# Substitutions in a minibinder against carbon monoxide dehydrogenase

Our target is a bacterial carbon monoxide dehydrogenase.

Target sequence: MKLEGSHTFKNISRQEVWDLLMDPDVIAKVMPGCEKMEPVGDDSYEAVLTVGFAAIKGKYTSKITLFDKNPPERYKLRVEGKGARGFLNGEVTITLEEKGGDTLLHYVAENQIGGPIAAVGQRLVGSAARMIVNQGFKALEKQFAERRKNR

Starting binder: SEQEEKDNKVAKILVDAANEQKKRLSKGGLSIKEAIKIVNKIRKKSLKKVAEVVEGDEDAEDYIEMAVLLLIFLSIISLLDFIIKNN

Backbone model:
Amino acid sequence: MKLEGSHTFKNISRQEVWDLLMDPDVIAKVMPGCEKMEPVGDDSYEAVLTVGFAAIKGKYTSKITLFDKNPPERYKLRVEGKGARGFLNGEVTITLEEKGGDTLLHYVAENQIGGPIAAVGQRLVGSAARMIVNQGFKALEKQFAERRKNR
Amino acid sequence: SEQEEKDNKVAKILVDAANEQKKRLSKGGLSIKEAIKIVNKIRKKSLKKVAEVVEGDEDAEDYIEMAVLLLIFLSIISLLDFIIKNN
């Protein structure tokens, strides 16, 4: 699964954006179950999520590690999720580009699934990808239909 | 096939969760604490729906665990995107 986004910080320097992104308090806020987040190294943070409702019970860990830093321009996040029967490894590449007095942030996030549940995971990702593509085509078809009616 | 239908139902729940997060997190005036609550609530609701779809199946635990891992990843990316756009 590939996710990406961008944002322009108006009148904020690249160094100022970098300092925000390196703040441990900011990193902690992206973790599920923030109330149990703990640092496990200089650039590593770990949280435990316990799922327990109805017939679902399980303990899941997540870990974020910052690495491959090229300050103030680029760094990566390693995202690790672990359950009893499988794991997810994700990587987010974050880049900062200075544009005059502004800063453009771009990120790309990708993941890989492993363990005994990988076949289920790949089928789910494949099915989700097909749904997203179909939603995009339906939106384009609607735009073409509206344009034809207007001219 | 029955497996394809189940895969599609579970995948739809996950896609719907991502779309709902995007919609709700794009509202103005949200604090980070409110954003975290929204993400956590959507994750819990989505997991309940997955559990209902796969109830009684031999591979129900595989679907549930995979849904948990994918929703954890989605939560991290969504909150990162929220923090980026609101600072």

Every structure and effect we discuss comes from a prediction model, and real binding may differ.

## Ile36 to Asn and Ile76 to Thr

This double mutant's affinity is estimated to be far higher than that of the starting binder. In the binder's second helix, Ile36 only grazes the target, whereas Asn hydrogen-bonds to the backbone of target Met31 and Gly33. In the third helix, Thr76 keeps target Val30 and Val79 but gives up Pro32 and Ile64. An amide plausibly suits that exposed backbone, though we cannot separate the two substitutions. This becomes our parent sequence, the one we build on and compare against.

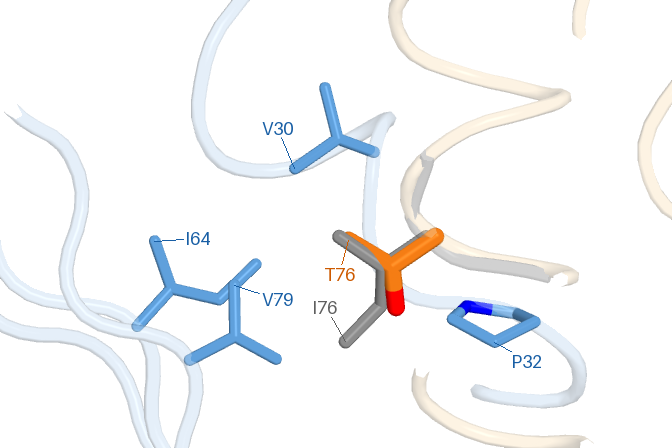
Ile76 to Thr beside target Val30, Pro32, Ile64 and Val79, with the old side chain gray, the new one orange and target residues blue. Here and below, any dashes link polar atoms that lie close in one sampled model; a bond that most other predictions lack is treated as absent in the text.

## Arg43 to Asn and Leu70 to Tyr

With these substitutions, the binder is expected to underperform the parent sequence. Position 43 goes from marginal contact to nothing steady. Binder Leu70 lies against target Leu88, Leu124 and Val125, while Tyr keeps Val125, reaches Met1 and loses both leucines. A large ring with a hydroxyl may fit this aliphatic patch poorly.

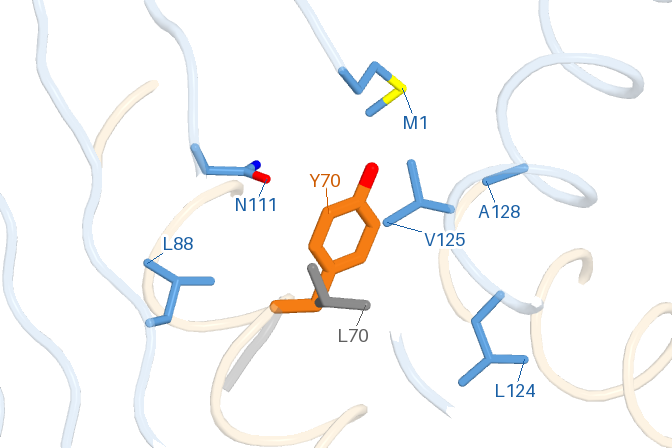
Leu70 to Tyr, with target Met1, Leu88, Leu124 and Val125.

## Val15 to Ser

Ser at position 15 likely makes a far poorer binder than the parent sequence. From the binder's first helix, Val15 nestles against Ala128, Met131 and Ile132 on a target helix, and Ser hardly reaches them. Here we have a lone substitution, so we can reasonably infer that this nonpolar patch needs a snug hydrophobic partner.

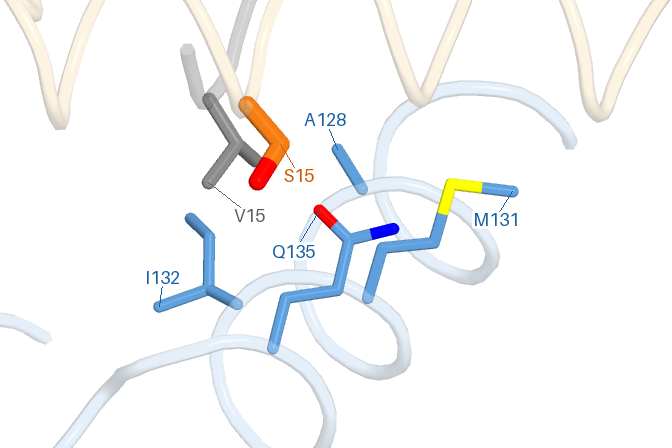
Val15 to Ser, with target Ala128, Met131, Ile132 and Gln135.

## Glu65 to Phe, Asp81 to Ser and Ile83 to Leu

Together, these third-helix substitutions greatly weaken predicted binding. Binder Glu65 forms a salt bridge with target Arg85 and hydrogen-bonds to the loop backbone from Ala84 to Gly86. Phe covers that loop but can do neither. Ser81 loses the hydrogen bond to target Tyr107, while Leu83 keeps target Lys29 and Val30 and adds Val26. The lost polar interactions are the natural suspects.

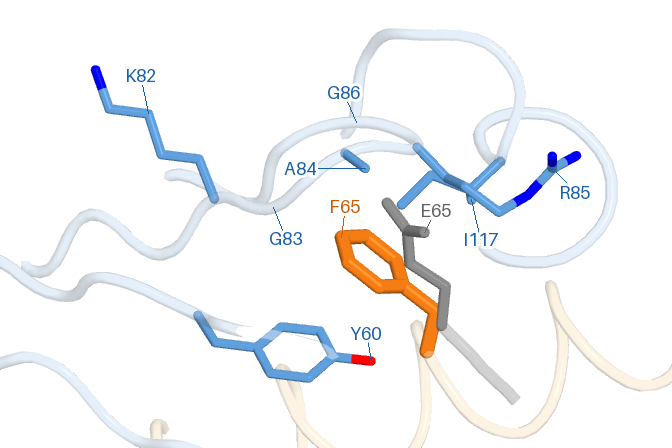
Glu65 to Phe, with target Tyr60, Ala84, Arg85, Gly86 and Ile117.

## Val10 to Met

Predicted affinity after this substitution stands below that of the parent sequence. Both Val and Met rest on target Leu124 from the binder's first helix, so the contacts offer little explanation. Perhaps the longer chain costs flexibility without finding another partner.

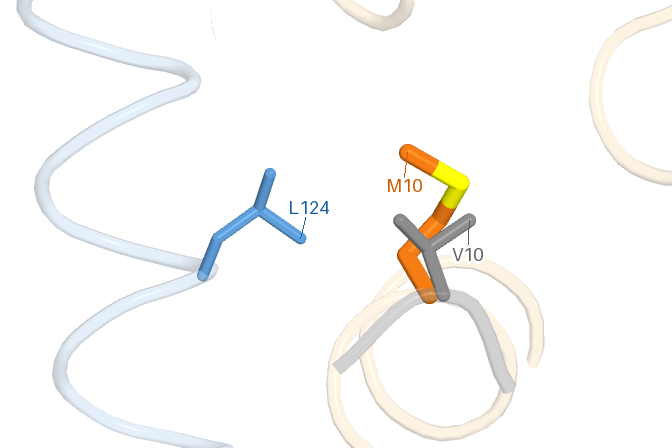
Val10 to Met, with target Leu124.

## Ile64 to Val, Leu69 to Phe and Leu80 to Phe

We estimate this mutant's affinity to be far lower than the parent's. Binder Val64 retains target Ile56. Phe69 keeps the leucine's neighbours, including target Tyr60 and Leu88, and adds Gly83 and Ile117. Phe80 trades target Leu77 for Ile94 and Tyr107. Notice that touching more need not help: the rings may crowd the third helix, whose Glu65 and Val68 both lose contact in places.

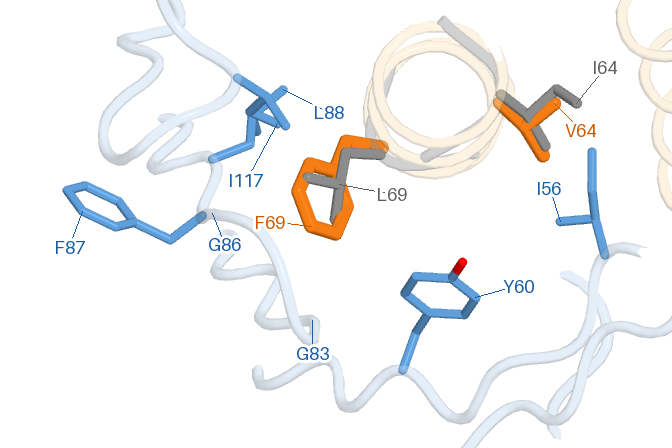
Leu69 to Phe and Ile64 to Val, with target Ile56, Tyr60, Phe87, Leu88 and Ile117.

## Glu65 to Asp and Leu69 to Ile

Carrying this pair, the binder should track the parent sequence closely in predicted binding. Asp65 loses the backbone hydrogen bonds but keeps the salt bridge to target Arg85 and hydrogen-bonds to target Tyr60. Ile69 lets go of target Gly81 and Lys82 while holding Tyr60 and Leu88. This suggests that the charge at 65 matters more than its exact reach. We keep the parent.

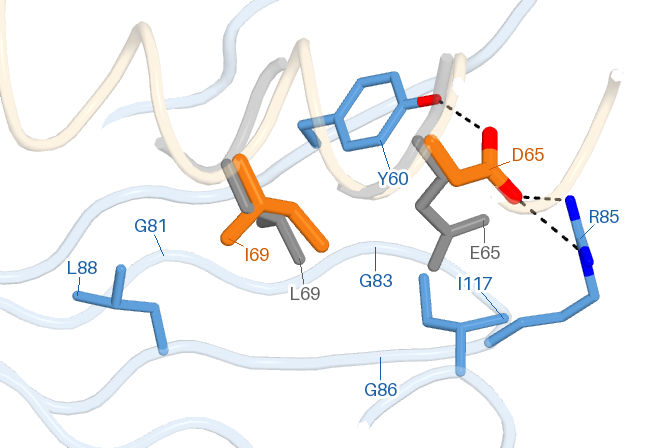
Leu69 to Ile and Glu65 to Asp, with target Tyr60, Arg85, Gly86 and Leu88.

## Lys48 to Leu and Ile72 to Met

This mutant is likely on par with the parent sequence. Both original side chains only skim the target. Now Leu48 leans on target Phe53 and Met72 on Ser62, but binder Ala51 loses Phe53 and binder Val68 loses Val51. The gains and losses may simply cancel, and the parent stays.

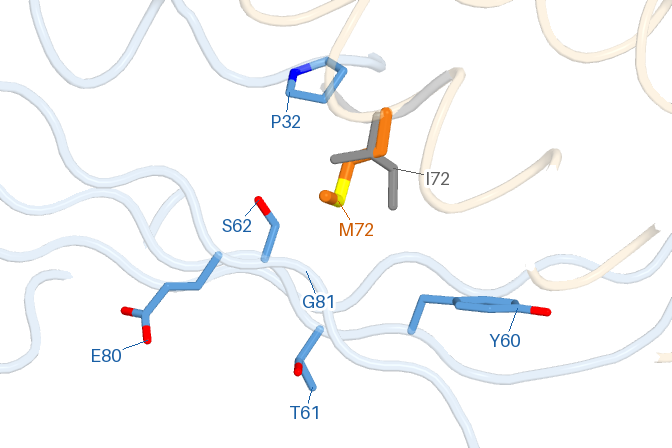
Ile72 to Met, with target Pro32, Tyr60 and Ser62.

## Asn40 to Phe, Glu61 to Lys and Asp81 to Leu

These substitutions weaken binding in the model. Phe40 still touches target Gly33 but cannot hydrogen-bond to its backbone as Asn does. Lys61 loses a backbone hydrogen bond to target Arg85 and brings like charges near each other. Leu81 gives up the hydrogen bond to target Tyr107. Each removes a polar interaction, so any could contribute.

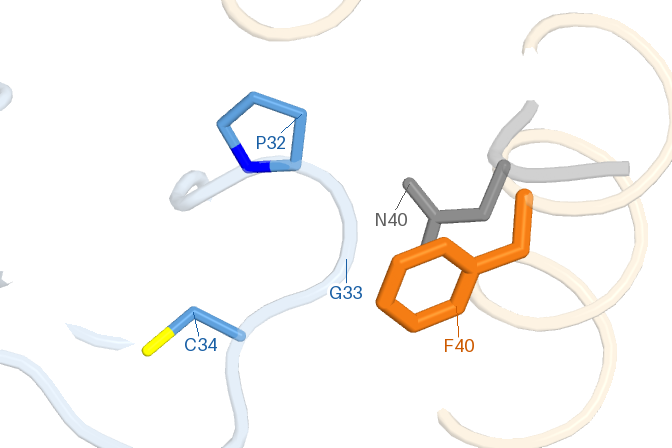
Asn40 to Phe, with target Pro32, Gly33 and Cys34.

## Val15 to His and Glu65 to Met

Here computed affinity stands far below the parent's. Of the valine's partners on the target, His15 keeps only Met131. Met65 touches target Tyr60 and Arg85, but without a salt bridge or hydrogen bonds. Both changes fit what we have seen, that 15 seems to need a close nonpolar fit and 65 an acid.

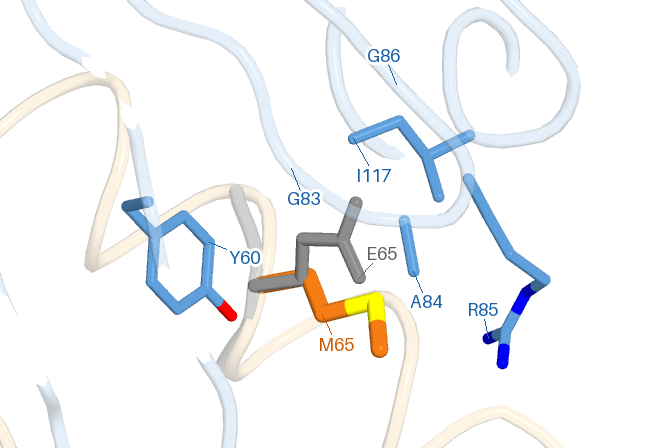
Glu65 to Met, with target Tyr60, Ala84, Arg85, Gly86 and Ile117.

## Val15 to Ile and Thr76 to Ile

This mutant's affinity is estimated to fall far short of the parent's. Ile15 is larger than Val yet loses target Ile132, and binder Asn19 loses its hydrogen bond to target Gln135. Ile76 restores the starting residue and its contact with target Pro32. Either position 15 is strict about size, or Thr76 matters in its own right, or both.

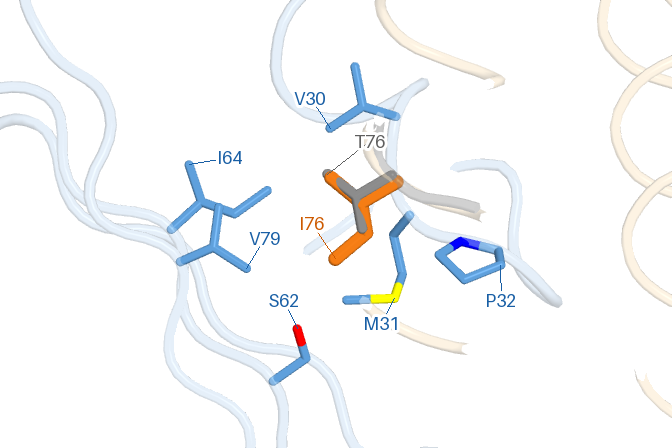
Thr76 to Ile, with target Val30, Pro32 and Val79.

## Glu65 to Trp, Leu79 to Lys and Leu80 to Ile

With these included, the binder is predicted to underperform the parent by a wide margin. Trp65 spreads toward target Val51 and Ile56 but forfeits the salt bridge. Lys79 exchanges contact with target Pro32 for a hydrogen bond to the Met31 backbone, and Ile80 loses target Leu77. Binder Asn36 and Asn40 also lose their hydrogen bonds to the target backbone, so two polar anchors appear to suffer at once.

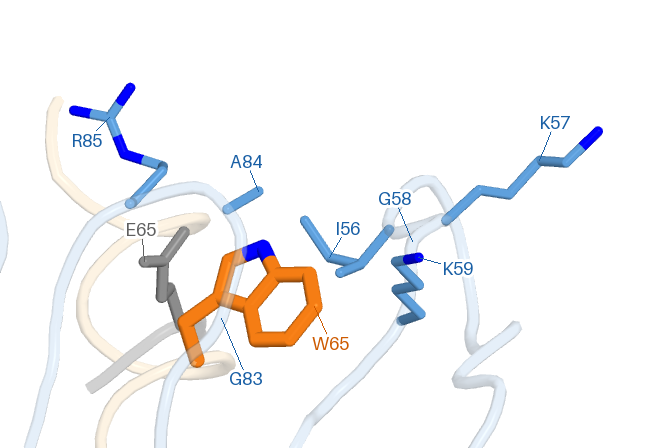
Glu65 to Trp, with target Ile56, Gly58, Gly83, Ala84 and Arg85.

## Asp7 to Ser, Leu79 to Met and Lys85 to Met

This is likely a far poorer binder than the parent sequence. Ser7 still touches target Arg123 but has no charge for a salt bridge, and binder Tyr63 loses its hydrogen bond to the same arginine. Met79 keeps target Val30 but loses Pro32, while Met85 meets target His7 just as Lys does. We might suspect the loosened hold on Arg123, though nothing isolates it.

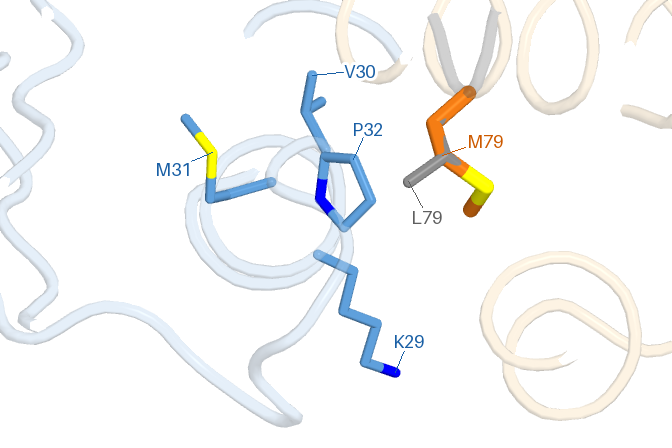
Leu79 to Met, with target Lys29, Val30, Met31 and Pro32.

## Met66 to Ala

This substitution improves predicted binding. From the binder's third helix, Met66 presses against target Ile113, Ile117, Gly121 and Leu124, all of which Ala scarcely reaches. Meanwhile, binder Leu70 shifts from target Leu88 to Ile113. Lost contact alone cannot explain a gain, but Met may be too bulky here, and helix-favouring Ala may let its neighbours settle. We take this as the new parent sequence.

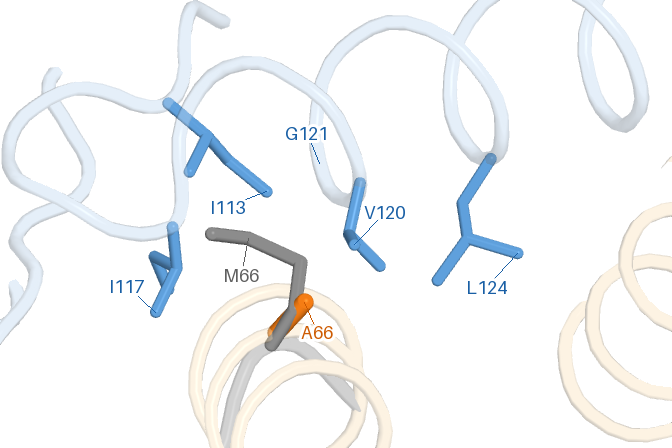
Met66 to Ala, with target Ile113, Ile117, Val120, Gly121 and Leu124.

## Ala11 to Leu

Affinity after this change is predicted to lie below that of the new parent. Leu touches the same target residues as Ala: Ser127, Ala128 and Met131. However, binder Asn8 loses its hydrogen bond to Ser127, and both it and binder Lys12 lose Met131. The larger side chain probably wedges the two helices apart.

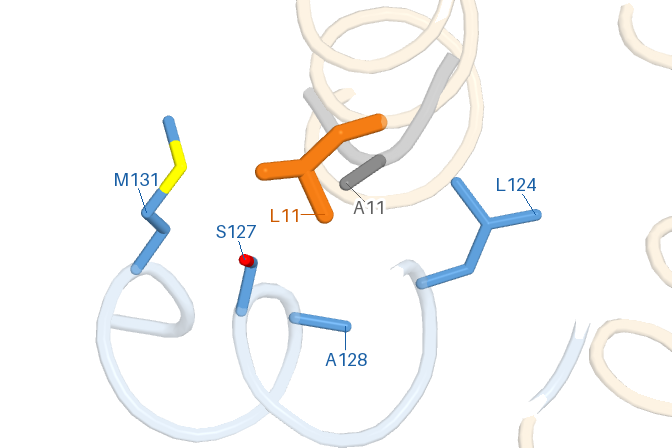
Ala11 to Leu, with target Leu124, Ser127, Ala128 and Met131.

## Asp59 to Glu, Leu69 to Ala and Asn87 to His

This mutant's affinity is estimated to be higher than the parent's. In the loop before the binder's third helix, Asp59 has no steady partner, but the longer Glu touches target Val120 and forms a salt bridge with Arg123. Ala69 keeps target Tyr60 and Leu88 while withdrawing from the loop around Gly86. Terminal His87, like Asn, only brushes the target. The added salt bridge and reduced bulk are both plausible causes, and we carry all three substitutions forward.

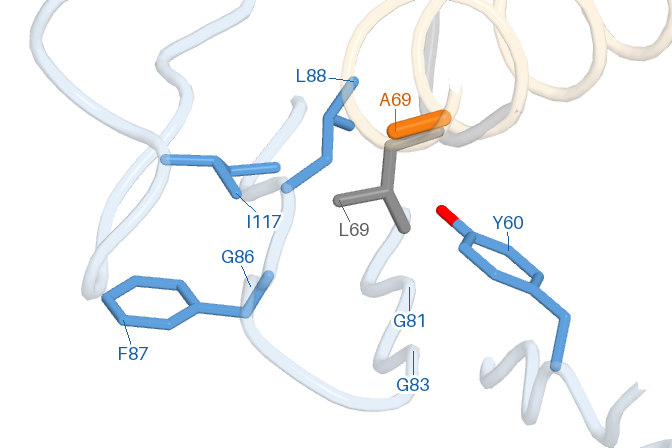
Leu69 to Ala, with target Tyr60, Gly86, Phe87 and Leu88.

## What this target wants from a binder

Our best design combines Asn36, Glu59, Ala66, Ala69, Thr76 and His87. It is predicted to bind far better than the starting binder, with a confidently modelled interface.

Final binder: SEQEEKDNKVAKILVDAANEQKKRLSKGGLSIKEANKIVNKIRKKSLKKVAEVVEGDEEAEDYIEAAVALLIFLSTISLLDFIIKNH

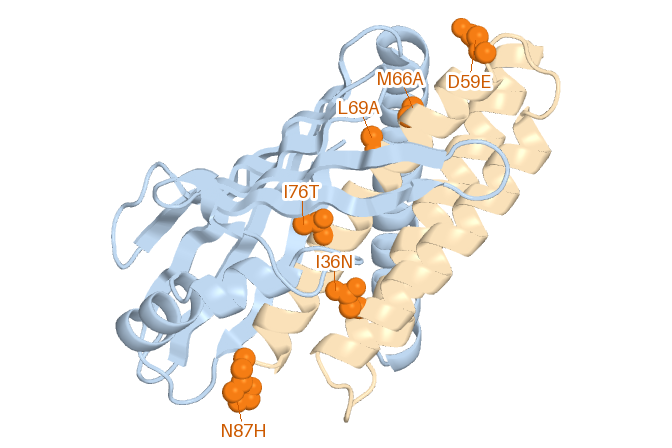
The whole final complex, with the target pale blue, the binder pale orange and side chains that differ from the start as orange spheres.

So what do the predictions favor? On the binder's first helix, they favor compact nonpolar residues: Val10 against target Leu124, and Ala11 and Val15 against the patch around target Ala128 and Met131. Single substitutions support all three, as they do the small Ala at 66.

The remaining preferences rest on combined substitutions and are less certain. The predictions favor acids at binder positions 7 and 59 for target Arg123 and at 65 for target Arg85. They favor Asn36 and Asn40 against the target's backbone near Gly33, and Asp81 against target Tyr107. Along the third helix, they favor modest side chains at 69 and 76, with leucines at 70, 79 and 80 covering the hydrophobic surface around target Leu124 and Val30.

What they discourage is trading those polar partners for hydrophobic bulk, putting aromatic rings at 65, 69, 70 or 80, and enlarging the residues where the first helix meets the target.